# Refining a nanobody against a DUF4143 domain

The surface covered by the starting nanobody was a stretch of strand and loop, flanked by short helices, on a DUF4143 domain-containing protein from Pseudomonadota. It offered nonpolar side chains, exposed backbone groups and a glutamate.

Target sequence: MEVDFVLESTDRQLIGIEVKAAATVTHDDFRGLKKLQTLTGKRFVSGIVLHDGDQALPFGEGLWAVPFAML

Starting nanobody: QVQLQESGGGSVQAGGSLRLSCVASGSTSNILSMDWYRQAPGKQRELVAGIASTGTTNYGDFVKGRFTISRDNAKNTVYLQMDSLKPEDTAVYYCAAMVRSGGILLHQYWGHGTQVTVSS

Predicted complex (target, then binder):
């Protein structure tokens, strides 16, 4: 399972973050985040792929492609 | 606050077509994408399609070219054209908007849903 960062709140909720140095995001880029979601169940809040493109788009409930430019 | 109102649902025979509409109102300037999800009874809600404010689209794997998302920026409206409908497409279809709520924070707003029923 490859997830670049996992953030945990004091309430044990989890956000997974993958970093992709490319403009194009595909469903395959969420493979590790989906595994994290399955393993952690209701603790999983969201999975984010940060990318070099300019679009913010969902890839599933709680799974989002987010551009670096938004940071 | 963003309010979303779906329309265009109904009953259709297998092989038929429907076009869903979703109108966004309220504080719409921060909408990053407008999206369609669906949920059949006893199943998890799943992404059907999303369209970013600049026009880039993404589809769920099951769509396989049968559905097309589009938008009319002048009307703050997103559409889902559904062709070659199958009984397994029967579900409540929800419009959603992903909104930048401050800094890097994201929030998702949901419509009330519209029923699509496909009979064999």
């Amino acid at each position: 399972m490859e997830v670049d960062f996992v953030l945990e709140s004091t309430d044990r909720q989890l956000i997974g973050i993958e970093v992709k140095a490319a403009a194009t995001v595909t469903h395959d880029d969420f493979r590790g985040l989906k595994k994290l979601q399955t393993l952690t169940g209701k603790r999983f809040v969201s999975g984010i792929v940060l990318h070099d493109g300019d679009q913010a788009l969902p890839f599933g409930e709680g799974l989002w492609a987010v551009p670096f430019a938004m940071l | 606050q963003v309010q979303l109102q779906e329309s265009g649902g109904g009953s259709v025979q297998a092989g038929g077509s429907l076009r869903l509409s979703c109108v966004a109102s309220g504080s719409t300037s921060n909408i990053l994408s407008m999206d369609w999800y669906r949920q059949a009874p006893g199943k998890q809600r799943e992404l059907v399609a999303g369209i970013a404010s600049t026009g880039t689209t993404n589809y769920g794997d099951f769509v396989k070219g049968r559905f097309t998302i589009s938008r009319d920026n002048a009307k703050n409206t997103v559409y889902l054209q559904m062709d070659s409908l199958k009984p397994e497409d029967t579900a409540v279809y929800y419009c959603a908007a992903m909104v930048r709520s401050g800094g890097i924070l994201l929030h998702q707003y949901w419509g009330h849903g519209t029923q699509v029923t496909v009979s064999s």

Numbering runs sequentially along each chain, without an antibody scheme. Every structure and binding verdict here came from computation, and none was measured. Each variant was compared with the parent sequence, the best design up to that point, and its substitutions were carried forward only if it became the new parent. Target residues are labelled as such; all others belong to the nanobody, whose binding loops are CDR1, CDR2 and CDR3.

## Leu for Ala52, Thr for Val99

This variant put leucine in place of Ala52, which rested on target Gln55 and Leu57 from CDR2, and threonine in place of Val99, a CDR3 residue without steady contact. In our computational screen, the pair was predicted to weaken binding greatly. No reliable complex emerged; leucine may have crowded a snug site.

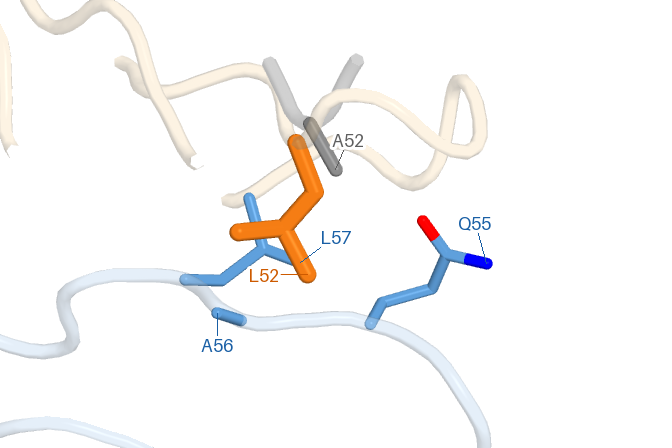
Leucine in place of Ala52, overlaid on the parent's pose near target Gln55, Ala56 and Leu57, with the old side chain gray, the new orange and the target blue. Here and below, any dashes link polar atoms that lie close in one sampled model; the text counts only contacts that most of the models share.

## Pro for Asp35, Asp for Ala52, Ile for Gly103, Phe for Leu106

In CDR1, proline replaced Asp35, which lay against target Pro58, and aspartate replaced Ala52. In CDR3, isoleucine replaced Gly103, which grazed target Met70, and phenylalanine replaced Leu106, which met target Trp64. The variant was predicted to engage the target about as tightly as the parent sequence, which was retained. Asp52 hydrogen-bonded to the backbone of target Ala56, and Phe106 covered target Ile48, Trp64 and Val66. Losses elsewhere, including Ile104 against target Leu71, may have offset these gains.

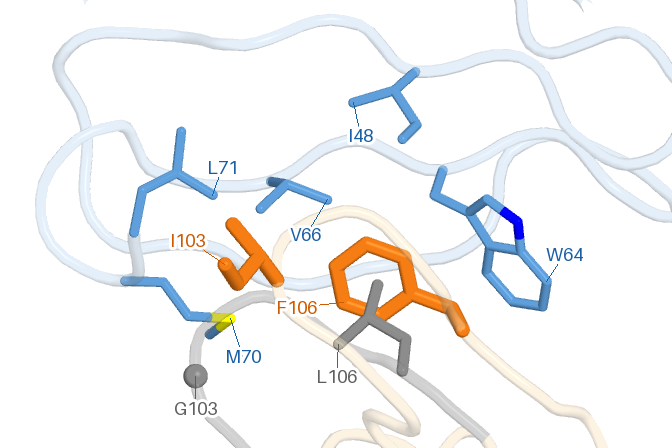
Phenylalanine in place of Leu106 and isoleucine in place of Gly103, with target Ile48, Trp64, Val66, Met70 and Leu71.

## Gly for Asn58, Ile for Arg100, Gln for Gly103, Phe for Ile104

Glycine replaced Asn58, isoleucine Arg100, glutamine Gly103 and phenylalanine Ile104. Asn58 and Arg100 had hydrogen-bonded to the backbones of target Pro58 and Met70, respectively. The combination seemed highly unfavorable to predicted binding. No placement was dependable, perhaps partly because neither new side chain at 58 or 100 could form those bonds.

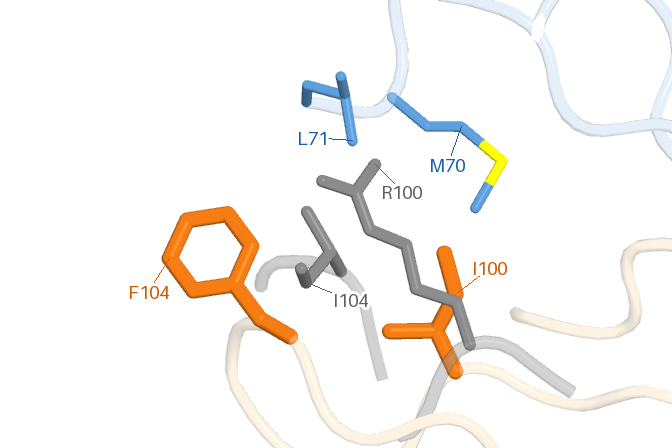
Phenylalanine in place of Ile104 and isoleucine in place of Arg100, overlaid on the parent's pose by target Met70 and Leu71.

## Glu for Ser33, Arg for Gly50

Glutamate went in place of Ser33 in CDR1 and arginine in place of Gly50 in CDR2; both originals had skimmed target Leu57 and Pro58. Of the two sequences, the better predicted binder was the parent, by far. The variant could not be placed with confidence, plausibly because long, charged side chains fitted poorly over this nonpolar strand.

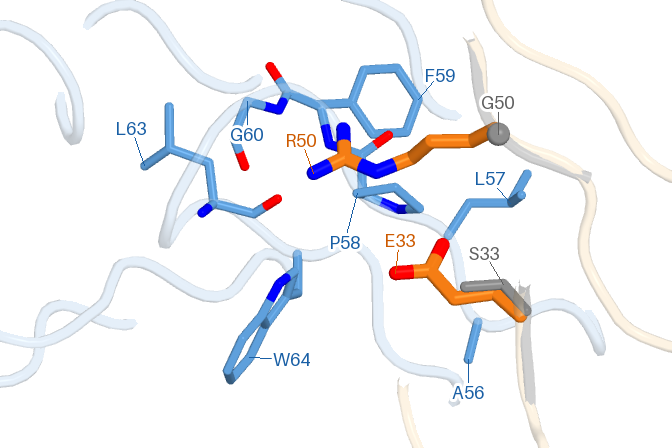
Arginine in place of Gly50 and glutamate in place of Ser33, overlaid on the parent's pose near target Ala56 to Gly60.

## Leu for Thr56, Tyr for Met98

Leucine replaced Thr56, which lay on target Gln55 and Leu57, and tyrosine replaced Met98, which stretched from CDR3 across target Ala56, Leu57 and Trp64. Our screen predicted much weaker binding. The complex was unresolved, and a rigid ring may not have fitted where flexible methionine had.

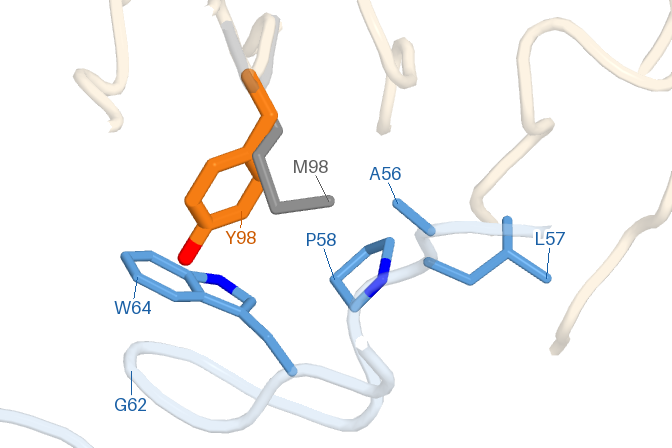
Tyrosine in place of Met98, overlaid on the parent's pose near target Ala56, Leu57 and Trp64.

## Ala for Ser33, Val for Ile51, Ile for Thr56, Gln for Ile104

Alanine replaced Ser33, and valine replaced Ile51, which brushed target Leu57. Isoleucine replaced Thr56, and glutamine replaced Ile104, the partner of target Leu71. This binder was predicted to engage far less tightly than the parent sequence. With no trustworthy structure the cause was unclear, though polar glutamine may have suited a leucine neighbor poorly.

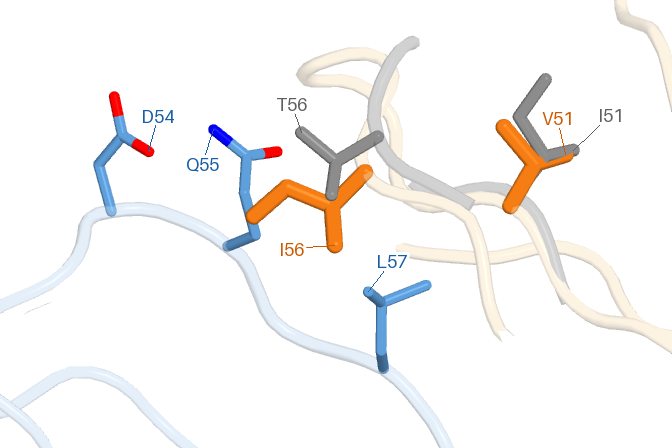
Isoleucine in place of Thr56 and valine in place of Ile51, overlaid on the parent's pose by target Asp54, Gln55 and Leu57.

## Ile for Leu32, Ala for Thr57

Isoleucine went in place of Leu32, which met target Ala56 and Met70 from CDR1, and alanine in place of Thr57, which grazed target Leu57 from CDR2. The pair appeared unfavorable to modelled binding. Both new residues kept the old contacts, but Thr56 lost target Leu57, Met98 lost target Ala56 and framework Asp61 lost target His27, suggesting a shifted fit.

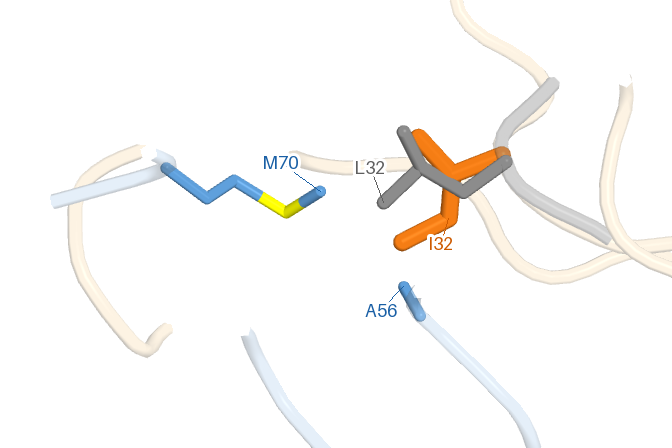
Isoleucine in place of Leu32, with target Ala56 and Met70.

## Tyr for Leu32, Lys for Tyr59

Tyrosine replaced Leu32, and lysine replaced Tyr59, a CDR2 residue whose backbone hydrogen-bonded to target His27. Between parent and variant, the parent was much the better predicted binder. Tyr32 retained leucine's partners, but Lys59 lacked the hydrogen bond and Asp61 also left target His27. Loosening at that edge may have outweighed a new contact between Ile104 and target Ile17.

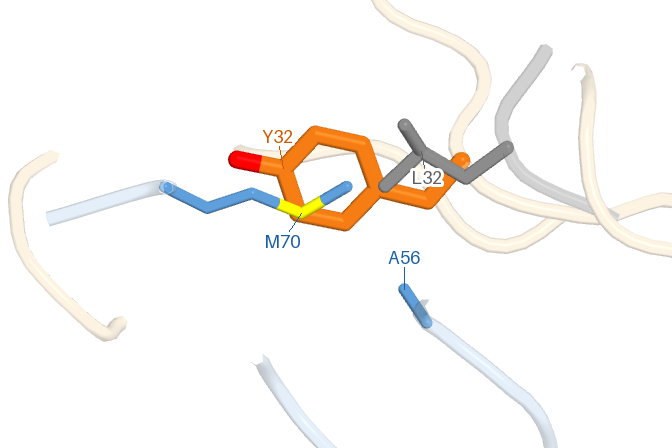
Tyrosine in place of Leu32, with target Ala56 and Met70.

## Gly for Ala52, Ala for Asn58, Val for Tyr59, Asp for Arg100

Glycine replaced Ala52, alanine Asn58, valine Tyr59 and aspartate Arg100. The latter three originals had hydrogen-bonded to target Pro58, His27 and Met70, respectively. The set was computed to weaken binding severely. No convincing arrangement was found, probably because several attachment points were trimmed together.

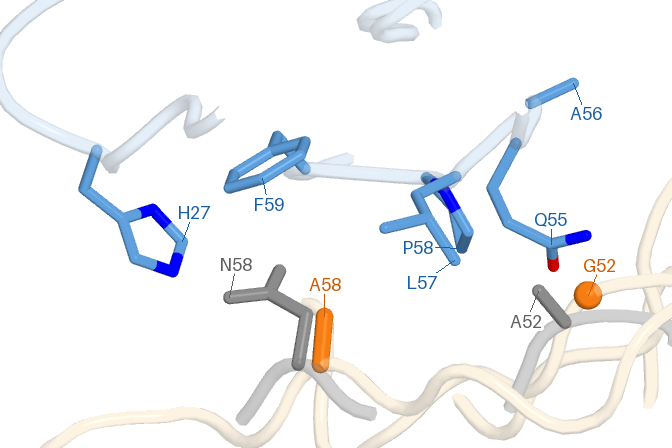
Alanine in place of Asn58 and glycine in place of Ala52, with target His27 and Gln55 to Phe59.

## Trp for Ala52, Phe for Leu106

Tryptophan went in place of Ala52, beside target Gln55 and Leu57, and phenylalanine in place of Leu106, beside target Trp64. The variant was expected to bind far less tightly than the parent sequence. Its position on the target was uncertain. Since Phe106 had been accommodated earlier, bulk at 52 was the likelier cause.

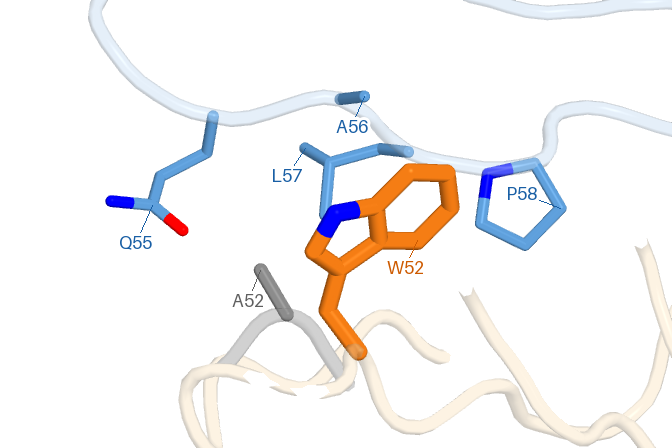
Tryptophan in place of Ala52, with target Gln55 to Pro58.

## Glu for Asp35, Thr for Asn58, Phe for Tyr59, Leu for Ile104

Glutamate replaced Asp35 and threonine Asn58, both neighbors of target Pro58. Phenylalanine replaced Tyr59, by target His27, and leucine replaced Ile104, by target Leu71. Together they seemed unfavorable to predicted binding. Phe59 and Leu104 preserved the old contacts, and Glu35 added target Trp64. Thr58, however, lacked asparagine's hydrogen bond and its contact with target Phe59, a plausible cost, while Ala52 and Met98 lost target Leu57.

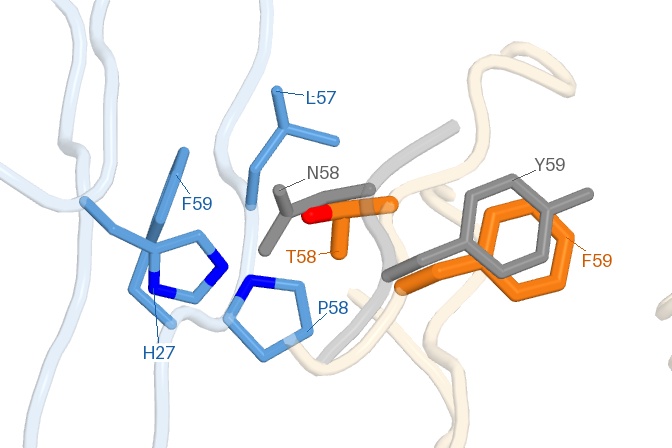
Threonine in place of Asn58 and phenylalanine in place of Tyr59, with target His27, Leu57, Pro58 and Phe59.

## Tyr for Met98, Ile for Leu106

Tyrosine replaced Met98 and isoleucine replaced Leu106, both of which had leaned on target Trp64. Of the two designs, the parent was the far better predicted binder. As with the earlier Tyr98 variant, no credible complex formed, which suggested that the ring was too bulky, although it was never tested alone.

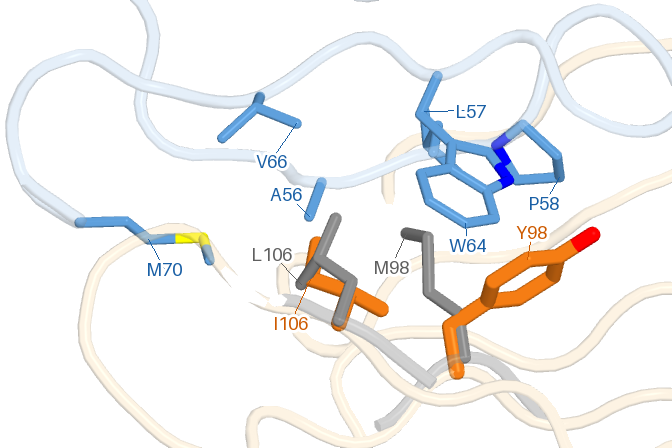
Tyrosine in place of Met98 and isoleucine in place of Leu106, overlaid on the parent's pose near target Leu57, Trp64 and Val66.

## Gly for Thr54, Arg for Thr56

In CDR2, glycine went in place of Thr54, which grazed target Gln55, and arginine in place of Thr56, which lay on target Gln55 and Leu57. In our screen, the pair was predicted to strengthen binding, and this variant became the parent sequence. Gly54, Gly55 and Arg56 made backbone hydrogen bonds to target Gln55, while Arg56 kept the contact with target Leu57. Glycine permits backbone angles that threonine resists, so the turn may have settled closer to the target.

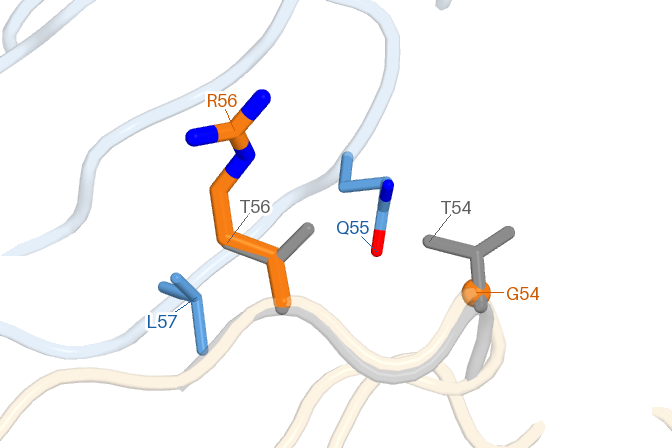
Arginine in place of Thr56 and glycine in place of Thr54, with target Gln55 and Leu57.

## Ala for Met98, Leu for Arg100, Pro for Leu105, Pro for His107

In CDR3, alanine replaced Met98, which spanned target Ala56, Leu57 and Trp64, and leucine replaced Arg100, which bonded to target Met70. Prolines replaced Leu105 and His107, neither in steady contact. This binder was predicted to engage more tightly than the parent sequence and succeeded it.

Ala98 retained only target Trp64, Leu100 lost the hydrogen bond, and framework Tyr37 lost its bond to target Gly60. In exchange, Pro105 settled on target Trp64 and Val66, and Ile104 reached target Ile15 and Ile48. A smaller residue at 98 and a proline-stiffened loop may together have seated CDR3 on this hydrophobic patch.

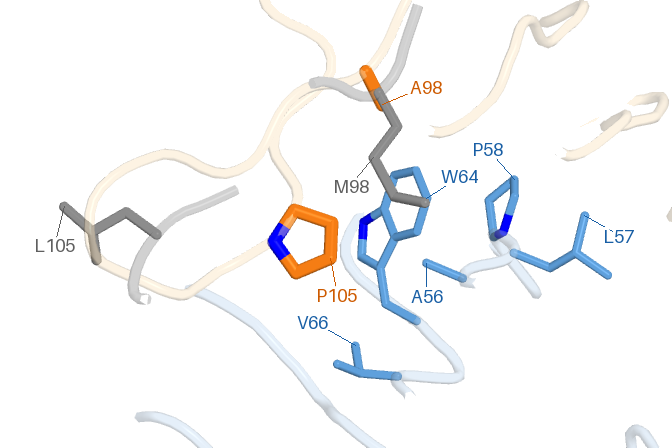
Alanine in place of Met98 and proline in place of Leu105, with target Ala56 to Pro58, Trp64 and Val66.

## Ile for Leu32, Gly for Leu106

Isoleucine replaced Leu32, which by now met only target Met70, and glycine replaced Leu106, which no longer had a steady partner. The pair seemed favorable to predicted binding, and both were carried forward. Ile32 contacted target Ala56, Trp64 and Met70, and Pro105 took over target Ile48 from Ile104. Ile32 had earlier appeared in a weaker predicted binder, so its value may have depended on the remodelled CDR3, or the gain may have come from Gly106.

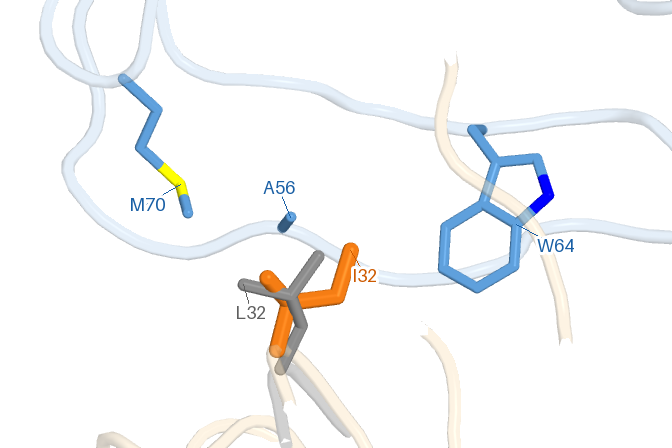
Isoleucine in place of Leu32, with target Ala56, Trp64 and Met70.

## Glu for Gly54, Ser for Ala98

Glutamate went in place of Gly54, then only lightly touching target Gln55, and serine in place of Ala98, on target Trp64. Of the two sequences, the better predicted binder was the parent. Glu54 lay against target Gln55 and Ser98 kept its partner, but Ile32 lost target Met70. Possible costs were a less flexible turn and a hydroxyl in nonpolar surroundings.

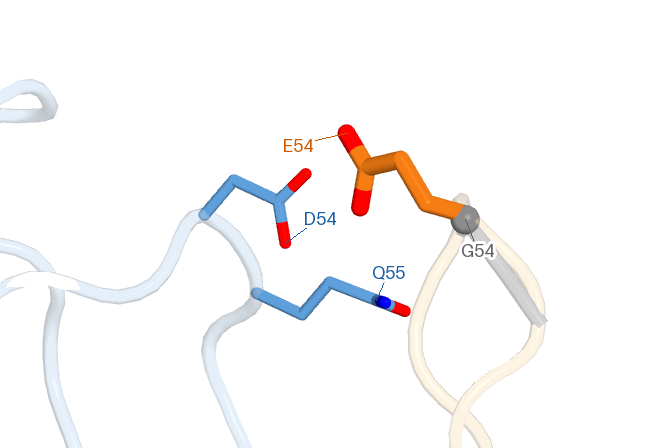
Glutamate in place of Gly54, with target Asp54 and Gln55.

## Tyr for Thr57, Arg for Leu100

Tyrosine replaced Thr57, which skimmed target Leu57, and arginine replaced Leu100, now resting on target Met70. The screen predicted weaker binding. Arg100 did not recover its original hydrogen bond, and although Asn58 gained one to target His27, Ile32 lost target Trp64 and Met70 and Pro105 lost target Ile48. The reshaped loop may have been better served by leucine.

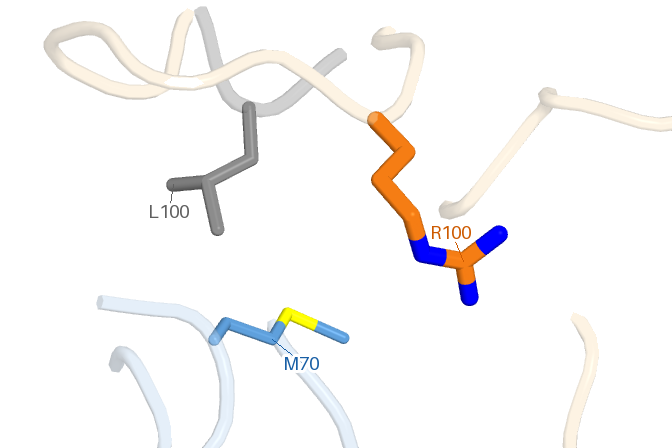
Arginine in place of Leu100 by target Met70, with the parent overlaid on the variant's pose.

## Val for Ile32, Lys for Gly54, Tyr for Asn58, Arg for Tyr59

Valine replaced Ile32, which spanned target Ala56, Trp64 and Met70, and lysine replaced Gly54, near target Gln55. Tyrosine replaced Asn58 and arginine Tyr59, the residues bonded to target Pro58 and His27. The variant was predicted to engage far less tightly than the parent sequence. Lys54 formed a salt bridge with target Asp54 and Tyr58 made broad contact, but Val32 reached only target Ala56, and the hydrogen bonds at 58 and 59 vanished. Those losses apparently mattered more.

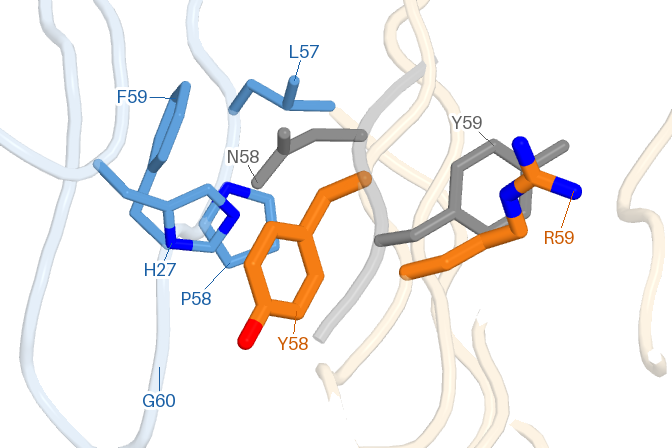
Tyrosine in place of Asn58 and arginine in place of Tyr59, with target His27 and Leu57 to Gly60.

## Leu for Ala52, Met for Ala98, Arg for Leu100, Leu for Pro105

Leucine replaced Ala52, beside target Gln55 and Leu57. Methionine replaced Ala98, arginine Leu100 and leucine Pro105, whose partners had included target Ile48, Trp64, Val66 and Met70. The set appeared strongly unfavorable to modelled binding. No dependable pose remained; crowding at 52 and the undoing of CDR3's fit could both have contributed.

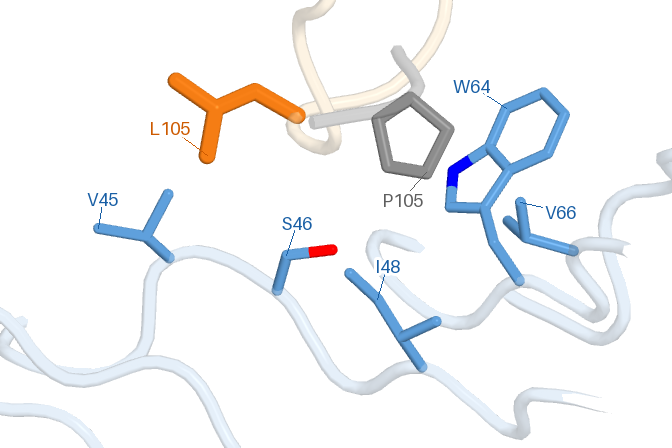
Leucine in place of Pro105, overlaid on the parent's pose near target Ile48, Trp64 and Val66.

## The resulting design

The best design carried Ile32, Gly54, Arg56, Ala98, Leu100, Pro105, Gly106 and Pro107. It was predicted to bind far better than the starting nanobody, with a confidently modelled interface.

Final sequence: QVQLQESGGGSVQAGGSLRLSCVASGSTSNIISMDWYRQAPGKQRELVAGIASGGRTNYGDFVKGRFTISRDNAKNTVYLQMDSLKPEDTAVYYCAAAVLSGGIPGPQYWGHGTQVTVSS

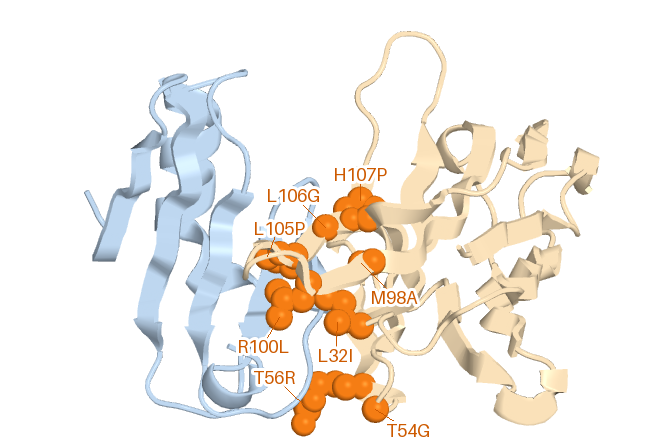
The whole final complex, with the target pale blue, the nanobody pale orange and side chains that differ from the start as orange spheres.

## What the target asked of a binder

The predictions favored nonpolar coverage of target Ile15, Ile48, Trp64, Val66 and Met70, supplied by Ile32, a small Ala98, Leu100, Ile104 and the compact ring of Pro105. Along the neighboring strand and loop, they favored hydrogen bonding: a glycine-rich turn with Arg56 beside target Gln55, the amide of Asn58 against the backbone of target Pro58, and the backbone of an aromatic residue at 59 against target His27. Asp35 and framework Leu47 stayed on target Pro58, and framework Arg45 kept its salt bridge with target Glu61.

The predictions disfavored variants with leucine or tryptophan at 52, tyrosine at 98, long charged residues at 33 and 50, a charge at 54 or 59, or any tested replacement of Asn58. Because substitutions always came in groups, these preferences were inferred from combinations, and they applied most safely in the sequence context where they were seen.